Scientist: A methionine on one of the target's helices lies against side chains from two of the nanobody's loops. The target is a FeoA-like domain-containing ferrous iron transporter protein from candidate phyla bacteria.

Target sequence: MMDVTPLASLMPGQAGVIAELHGDDSLRVRLMEMGLIRGETVHVLKYAPLGDPVELDIAGYHLSIRKGDAQRILVSPTGQPTR

Starting nanobody: EVQLQASGGGLVQAGGSLRLSCAASGRTSSIIIMAWFRQAPGKEREFVTAIVLRTGRASYTDSVKGRFTISRDNAKNTVYLEMNSLKPEDTAVYYCATIPGNPEGARVVLGEEYYWGQGTQVTVSS

In silico complex, binder last:
């Protein structure tokens, strides 16, 4: 079973493949519109100075989302070695 | 301000094809994503497809996968929707829309409102 973690738990420079989208239907549809769908790779670029929002590289553009929304996006980390 | 002009709608028999166009003008440098939505009579507007202009990466709602293709011509600031194997349930007003980016970073904030163009009617008869 692949481990998943909230996107909001990734540090700048880390990446993950989207596995699950949690939240109400309106959020999930909006995320699909923005390209955040299962199987897409997302990179965390930075957090704003107050820790929110988070800026992502997704589908070839930069997307700024609230940390609370990023918590609802579950990813399989791809750039982290196991050890 | 961005202005969007959708065109190419019409009447077509089931199984037929249409190609819609959405041309952008005005502050086109802020356009990052262009999308198509549709609204059938008595239904809520629904997402159909979107494309990231810089990369050409596209997403589709399930009911149109394999039948519809979105593409772009960045030199003309235009996207196209090629609709094949059309069905009567594809009958709707089709709207193109864009999500404006932040001018300083060419980035999008989740929750930004779409800028909408005028719709173009697509009618598929059996």
């Amino acid at each position: 079973m692949m481990d998943v973690t909230p996107l909001a738990s990734l540090m700048p420079g880390q990446a993950g493949v989207i596995a699950e989208l949690h939240g109400d239907d309106s959020l999930r549809v909006r995320l699909m519109e923005m390209g955040l769908i299962r199987g897409e790779t997302v990179h965390v670029l930075k957090y704003a100075p107050l820790g929110d929002p988070v800026e992502l590289d997704i589908a070839g553009y930069h997307l700024s989302i609230r940390k609370g929304d990023a918590q609802r996006i579950l990813v399989s980390p791809t750039g982290q070695p196991t050890r | 301000e961005v202005q969007l002009q959708a065109s190419g709608g019409g009447l077509v028999q089931a199984g037929g094809s249409l190609r819609l166009s959405c041309a952008a003008s005005g502050r086109t440098s802020s356009i990052i994503i262009m999308a198509w939505f549709r609204q059938a009579p008595g239904k809520e507007r629904e997402f159909v497809t979107a494309i990231v202009l810089r990369t050409g990466r596209a997403s589709y709602t399930d009911s149109v996968k394999g039948r519809f293709t979105i593409s772009r011509d960045n030199a003309k600031n235009t996207v196209y929707l090629e609709m094949n194997s059309l069905k009567p349930e594809d009958t709707a007003v089709y709207y193109c829309a864009t999500i404006p980016g932040n001018p300083e970073g060419a980035r999008v904030v989740l929750g930004e409102e779409y800028y909408w163009g005028q719709g173009t009617q697509v009618t598929v008869s059996s």

Colleague: That is target M34, numbering sequentially along each chain rather than by an antibody scheme. All structures and binding effects here are computed, with no experimental test. We compare each design with the reference, the best so far, beginning with the starting nanobody.

Scientist: Binder R57 forms a salt bridge with target E40 and touches A59, while binder I99 rests on target M34. Give me a call on R57I+I99Y: keep, cut, or indifferent?

Colleague: Indifferent; predicted binding is flat, so the reference stands. Binder I57 lies against the same residues without the salt bridge, and Y99 still meets target M34. That charge pair seems dispensable here.

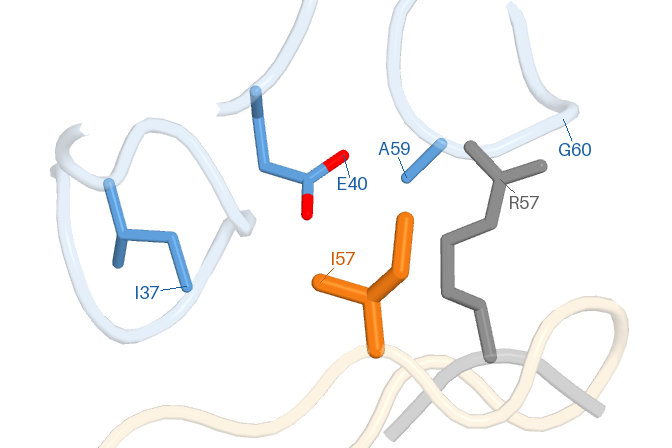
R57I beside target E40 and A59, with the old side chain gray, the new one orange and target residues blue. Throughout, dashed lines are the polar contacts of just the one model drawn; the text goes by what most predictions agree on, which may be fewer bonds.

Scientist: Binder V52 leans on target Y61, and binder E112 makes a backbone hydrogen bond to target R30. I'm tempted to drop V52I+E112S. Would that mean missing a better binder?

Colleague: No, it is predicted to bind about the same. Binder I52 keeps the ring contact, while S112 has no consistent partner. Both changes may be tolerated, or they may cancel.

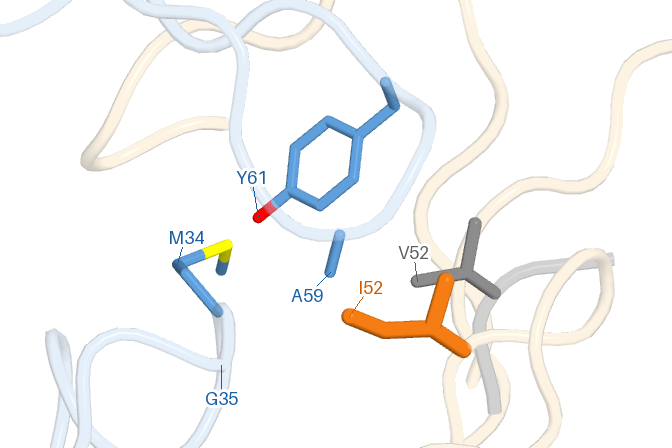
V52I near target A59 and Y61.

Scientist: Binder I99 covers target M34, and binder G111 grazes target R30. Would I99D+G111N help or hurt?

Colleague: Hurt, in the prediction, and no reliable pose emerges. A carboxylate may suit the greasy methionine poorly, or the loop may need glycine's flexibility.

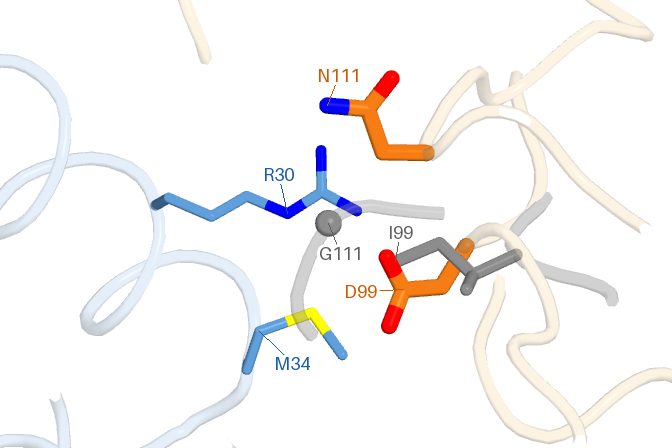
I99D+G111N overlaid on the reference pose, near target R30 and M34.

Scientist: Besides I99 on target M34, the binder has L110 nestled among target R30, L31, I65 and D69, pairing backbones with S64. True or false: I99R+L110F would cost binding.

Colleague: True, predicted binding falls, and the placement is uncertain. A charge beside the methionine or a rigid ring in the leucine's niche could be responsible.

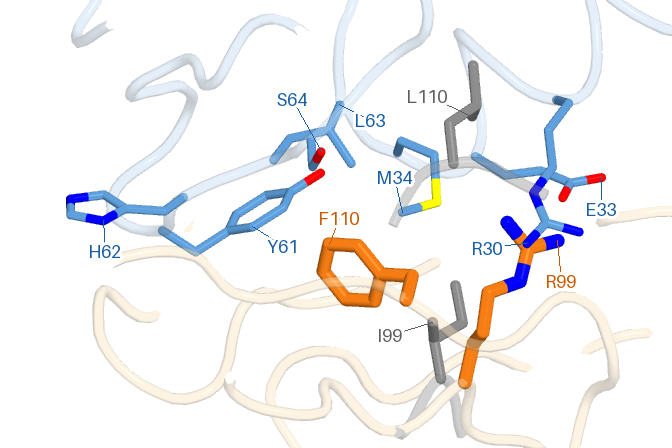
L110F+I99R overlaid on the reference pose, near target R30, M34 and S64.

Scientist: Binder V108 touches target M34, Y61 and L63 and pairs backbones with H62 and S64. Binder Y114 rests on target E33 and hydrogen-bonds to it. Keep or cut V108E+Y114G?

Colleague: Cut; modeled binding worsens, with no dependable pose. Glutamate would bring charge into a hydrophobic patch, and glycine removes both ring and hydroxyl. Either might suffice.

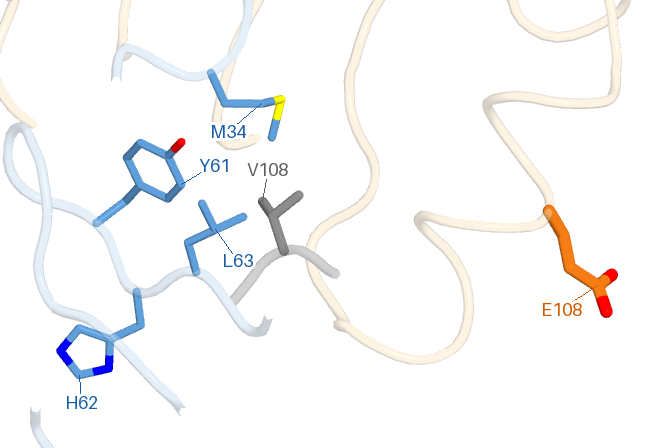
V108E overlaid on the reference pose, beside target M34, Y61 and L63.

Scientist: Binder R107 salt-bridges target E55 and touches H62, close to the like-charged K46. Binder E112 bonds through its backbone to target R30. Would skipping R107H+E112S mean missing a better binder?

Colleague: No, expected binding is similar, and the reference stays. Binder H107 lies along target H62, L63 and S64, hydrogen-bonding to the last, while S112 loses its contact. The new bond and relief from repulsion may offset the lost salt bridge.

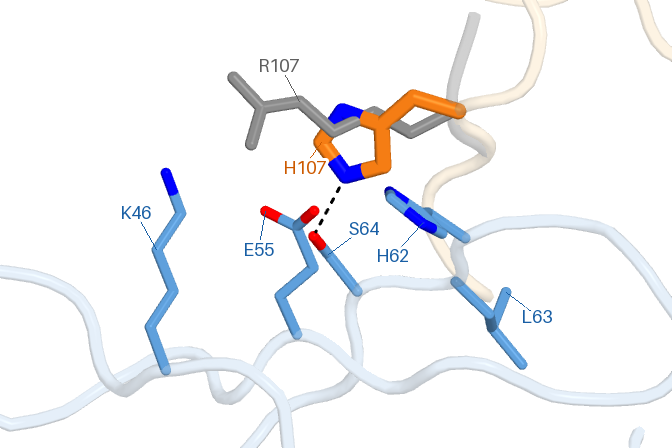
R107H among target K46, E55, H62 and S64.

Scientist: Binder I32 sits against target Y61, and binder V109 only brushes target L63 and S64. Would I32V+V109E help or hurt?

Colleague: Help, by a large predicted margin, making this the new reference. Binder V32 keeps the ring contact, and E109 now also brushes target R30 and M34. Binder R54, T55 and S59 gain contacts with target G60, A59 and M32, respectively. The nanobody may seat better overall, but neither substitution can take the credit alone.

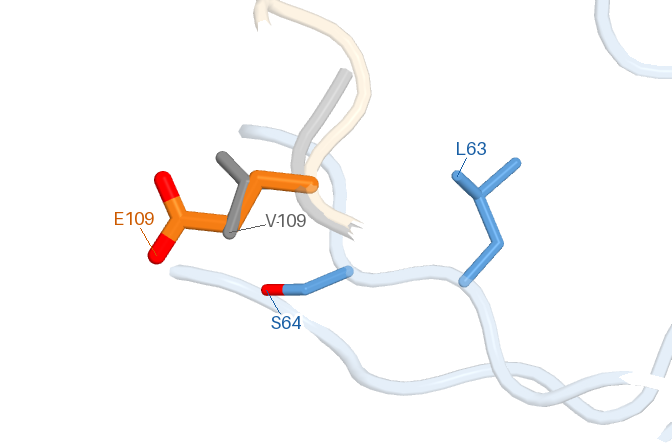
V109E beside target L63 and S64.

Scientist: Binder E109 has only those glancing contacts, and E112 still has its backbone bond to target R30. True or false: E109V+E112Q would cost binding.

Colleague: True, predicted binding declines. Binder V109 brushes only target L63 and S64, and Q112 has no stable contact. Binder V108 also leaves target M34, and L110 loses a backbone bond to target R30, so the CDR3 loop may have shifted.

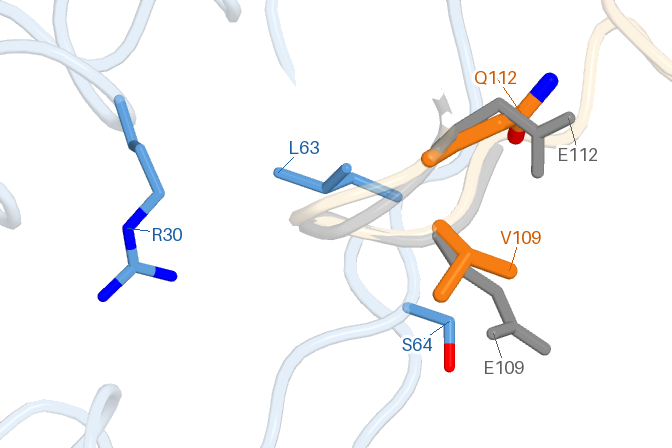
E109V+E112Q near target R30, L63 and S64.

Scientist: Binder S59 touches target M32 and hydrogen-bonds to its backbone, while binder Y114 holds target E33. Your call on S59R+Y114V?

Colleague: Cut; predicted binding is far worse, with no trustworthy pose. Arginine may crowd the serine's place, and valine cannot reproduce tyrosine's hydrogen bond.

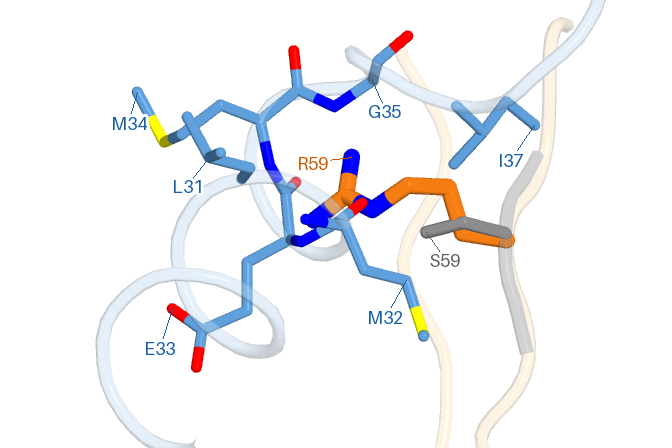
S59R overlaid on the reference pose, near target M32 and I37.

Scientist: Binder V52 now touches target A59 and Y61, and binder E112 keeps its backbone bond to target R30. Would dropping V52I+E112A mean missing a better binder?

Colleague: Yes, it is predicted to bind better and becomes the reference. Binder I52 and A112 preserve those contacts. Binder A50 gains target E33, while binder I33 leaves target Y61. Isoleucine may fill the space better, but it gave no gain alongside E112S earlier, so its partner or the background probably matters.

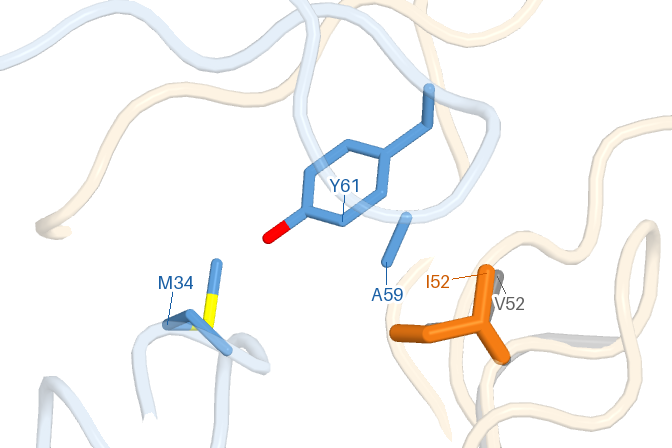
V52I beside target M34, A59 and Y61.

Scientist: Binder T55 touches target A59 and hydrogen-bonds to its backbone. Binder A106 touches target Y61 and pairs backbones with H62. Would T55S+A106G help or hurt?

Colleague: Help, in the model, so both carry forward. Binder S55 retains the hydrogen bond, G106 merely skims target H62, and binder R107 gains target S64. The contacts, mostly losses, don't explain the improvement.

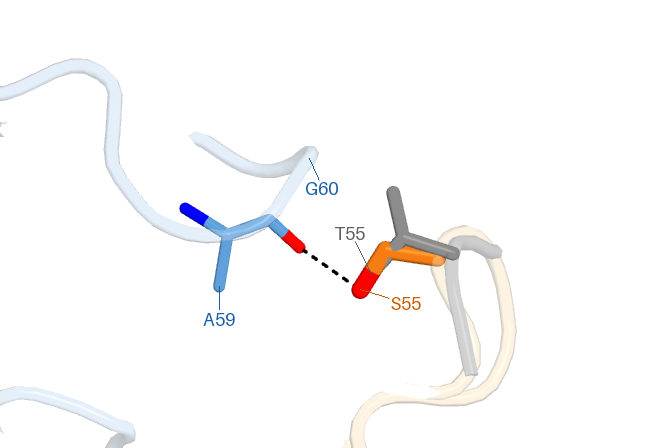
T55S beside target A59 and G60.

Scientist: Binder R54 hardly reaches target G60, and binder Y114 remains bonded to target E33. True or false: R54K+Y114D would cost binding.

Colleague: True, the predicted loss is large, and no convincing pose forms. Lysine is a conservative change at a marginal contact, so suspicion falls on aspartate facing the like-charged target E33.

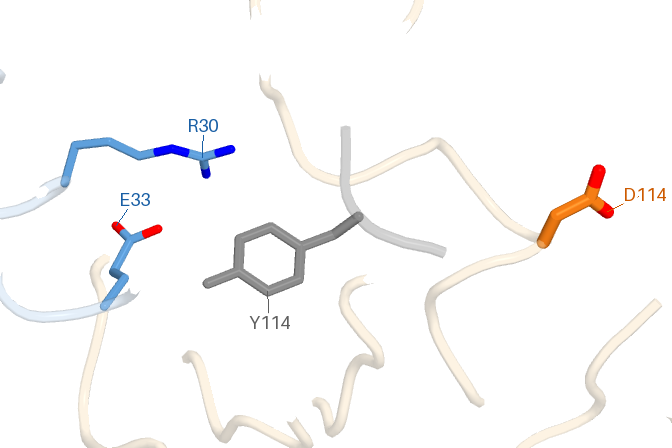
Y114D overlaid on the reference pose, near target R30 and E33.

Scientist: Binder E109 skims target R30, M34, L63 and S64, and binder A112 has the backbone bond to target R30. Keep, cut, or indifferent on E109S+A112S?

Colleague: Indifferent; computed binding is flat, and the reference is unchanged. Both serines preserve those contacts, suggesting that binder position 109 doesn't need a negative charge.

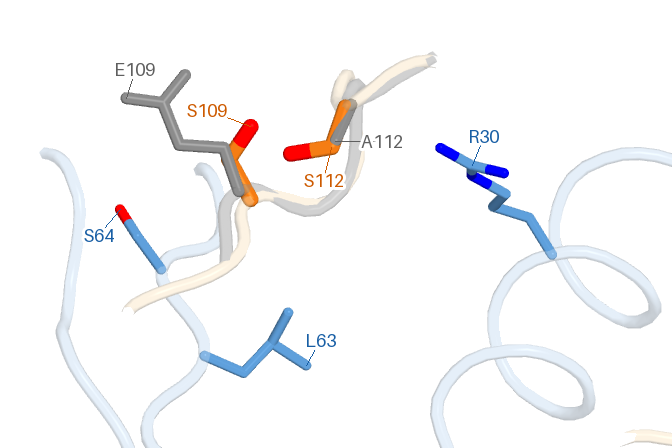
E109S+A112S near target R30, L63 and S64.

Scientist: Binder A50 sits against target E33. Binder S59 touches target M32 and I37, bonding to the M32 backbone. Would I miss a better binder by dropping A50E+S59H?

Colleague: No, drop it; predicted binding declines. Binder E50 only grazes target M32 through G35. Binder H59 hydrogen-bonds to target E40 and keeps I37, but gives up M32. Binder I33 and F47 also lose target M34 and M32, respectively, so the added bulk may push the helix away.

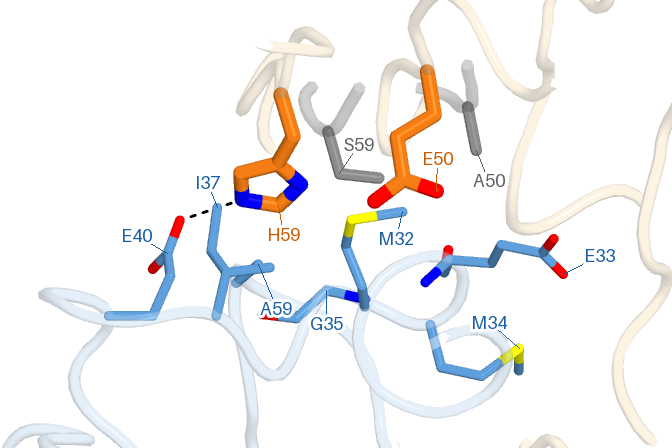
S59H+A50E near target M32, E33, I37 and E40.

Scientist: Binder A50 touches target E33, and binder V108 fits against target M34, Y61 and L63. Would A50N+V108L help or hurt?

Colleague: Hurt, and badly, in the prediction. Binder N50 bonds to the target E33 backbone, but S59 loses its bond to target M32. Binder L108 keeps its backbone pairing yet loses target L63. Either side chain may be too large.

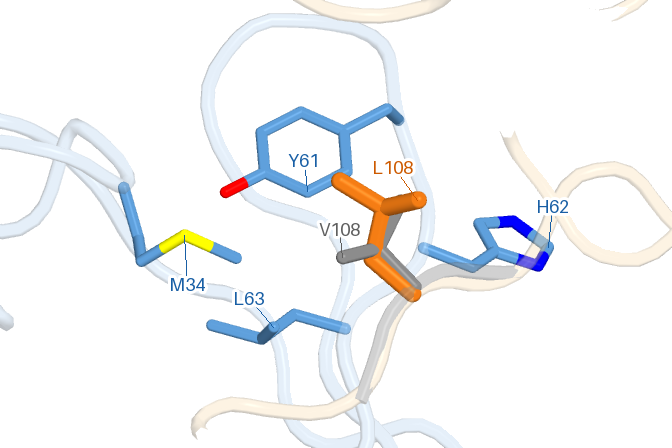
V108L among target M34, Y61, H62 and L63.

Scientist: Binder V32 rests on target Y61, and binder A50 on target E33. True or false: V32L+A50R would cost binding.

Colleague: True, modeled binding drops sharply. Binder L32 has no lasting contact. Binder R50 touches target E33 and bonds to its backbone, but S59 no longer rests against target M32. Every enlargement at position 50 disturbs that neighborhood, suggesting tight space, though each comes with another substitution.

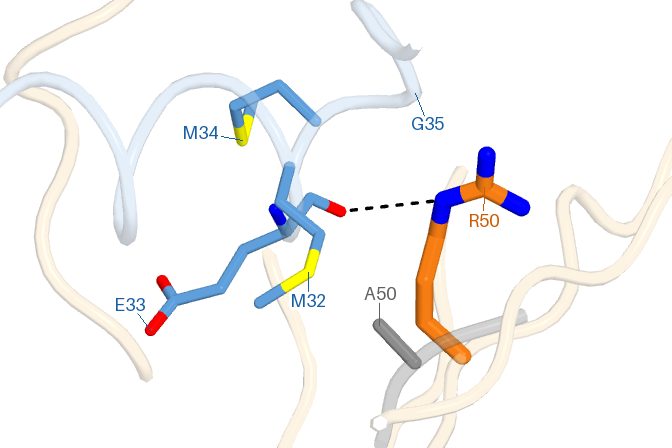
A50R beside target M32, E33 and M34.

Scientist: Binder I99 lies on target M34, and binder Y114 bonds to target E33. Your call on I99W+Y114E?

Colleague: Cut; predicted binding is far worse, without a credible pose. Tyrosine was tolerated at binder position 99, though tryptophan is bulkier still. Glutamate at 114 would face another acid, plausibly repelling it.

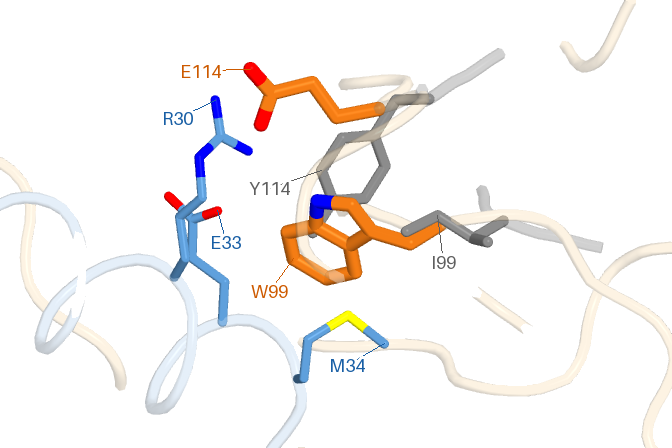
I99W+Y114E overlaid on the reference pose, near target E33 and M34.

Scientist: Which design is best overall?

Colleague: The one carrying I32V+V52I+T55S+A106G+V109E+E112A. It has a confidently modeled interface and far better predicted binding than the start.

Final nanobody: EVQLQASGGGLVQAGGSLRLSCAASGRTSSIVIMAWFRQAPGKEREFVTAIILRSGRASYTDSVKGRFTISRDNAKNTVYLEMNSLKPEDTAVYYCATIPGNPEGGRVELGAEYYWGQGTQVTVSS

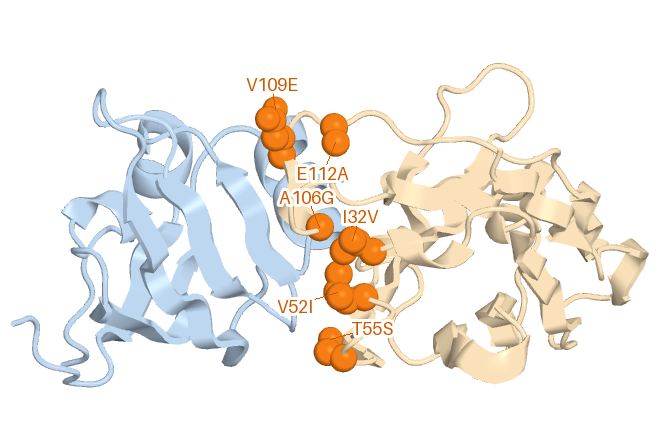
The whole final complex, with the target pale blue, the binder pale orange and side chains that differ from the start as orange spheres.

Scientist: So what does this target want?

Colleague: The predictions favor hydrophobic cover for target M34 and Y61, supplied by binder V32, I33, I52, I99 and V108. Binder V108 and L110 also pair backbones with the target strand at H62 and S64, with L110 tucked against the helix. Target E33 is met by binder F37, F47 and Y114, and every design replacing that tyrosine is predicted to bind worse.

They also favor small residues at binder positions 50 and 59, against the helix, and a hydroxyl at 55 for the target A59 backbone. The salt bridges from binder 57 and 107 look negotiable, and 109 and 112 accept serine. The models argue against charge at 99 or 108, extra bulk at 50, 59, 108 or 110, and an acid at 114. Because the substitutions come in pairs, each of these preferences remains an inference.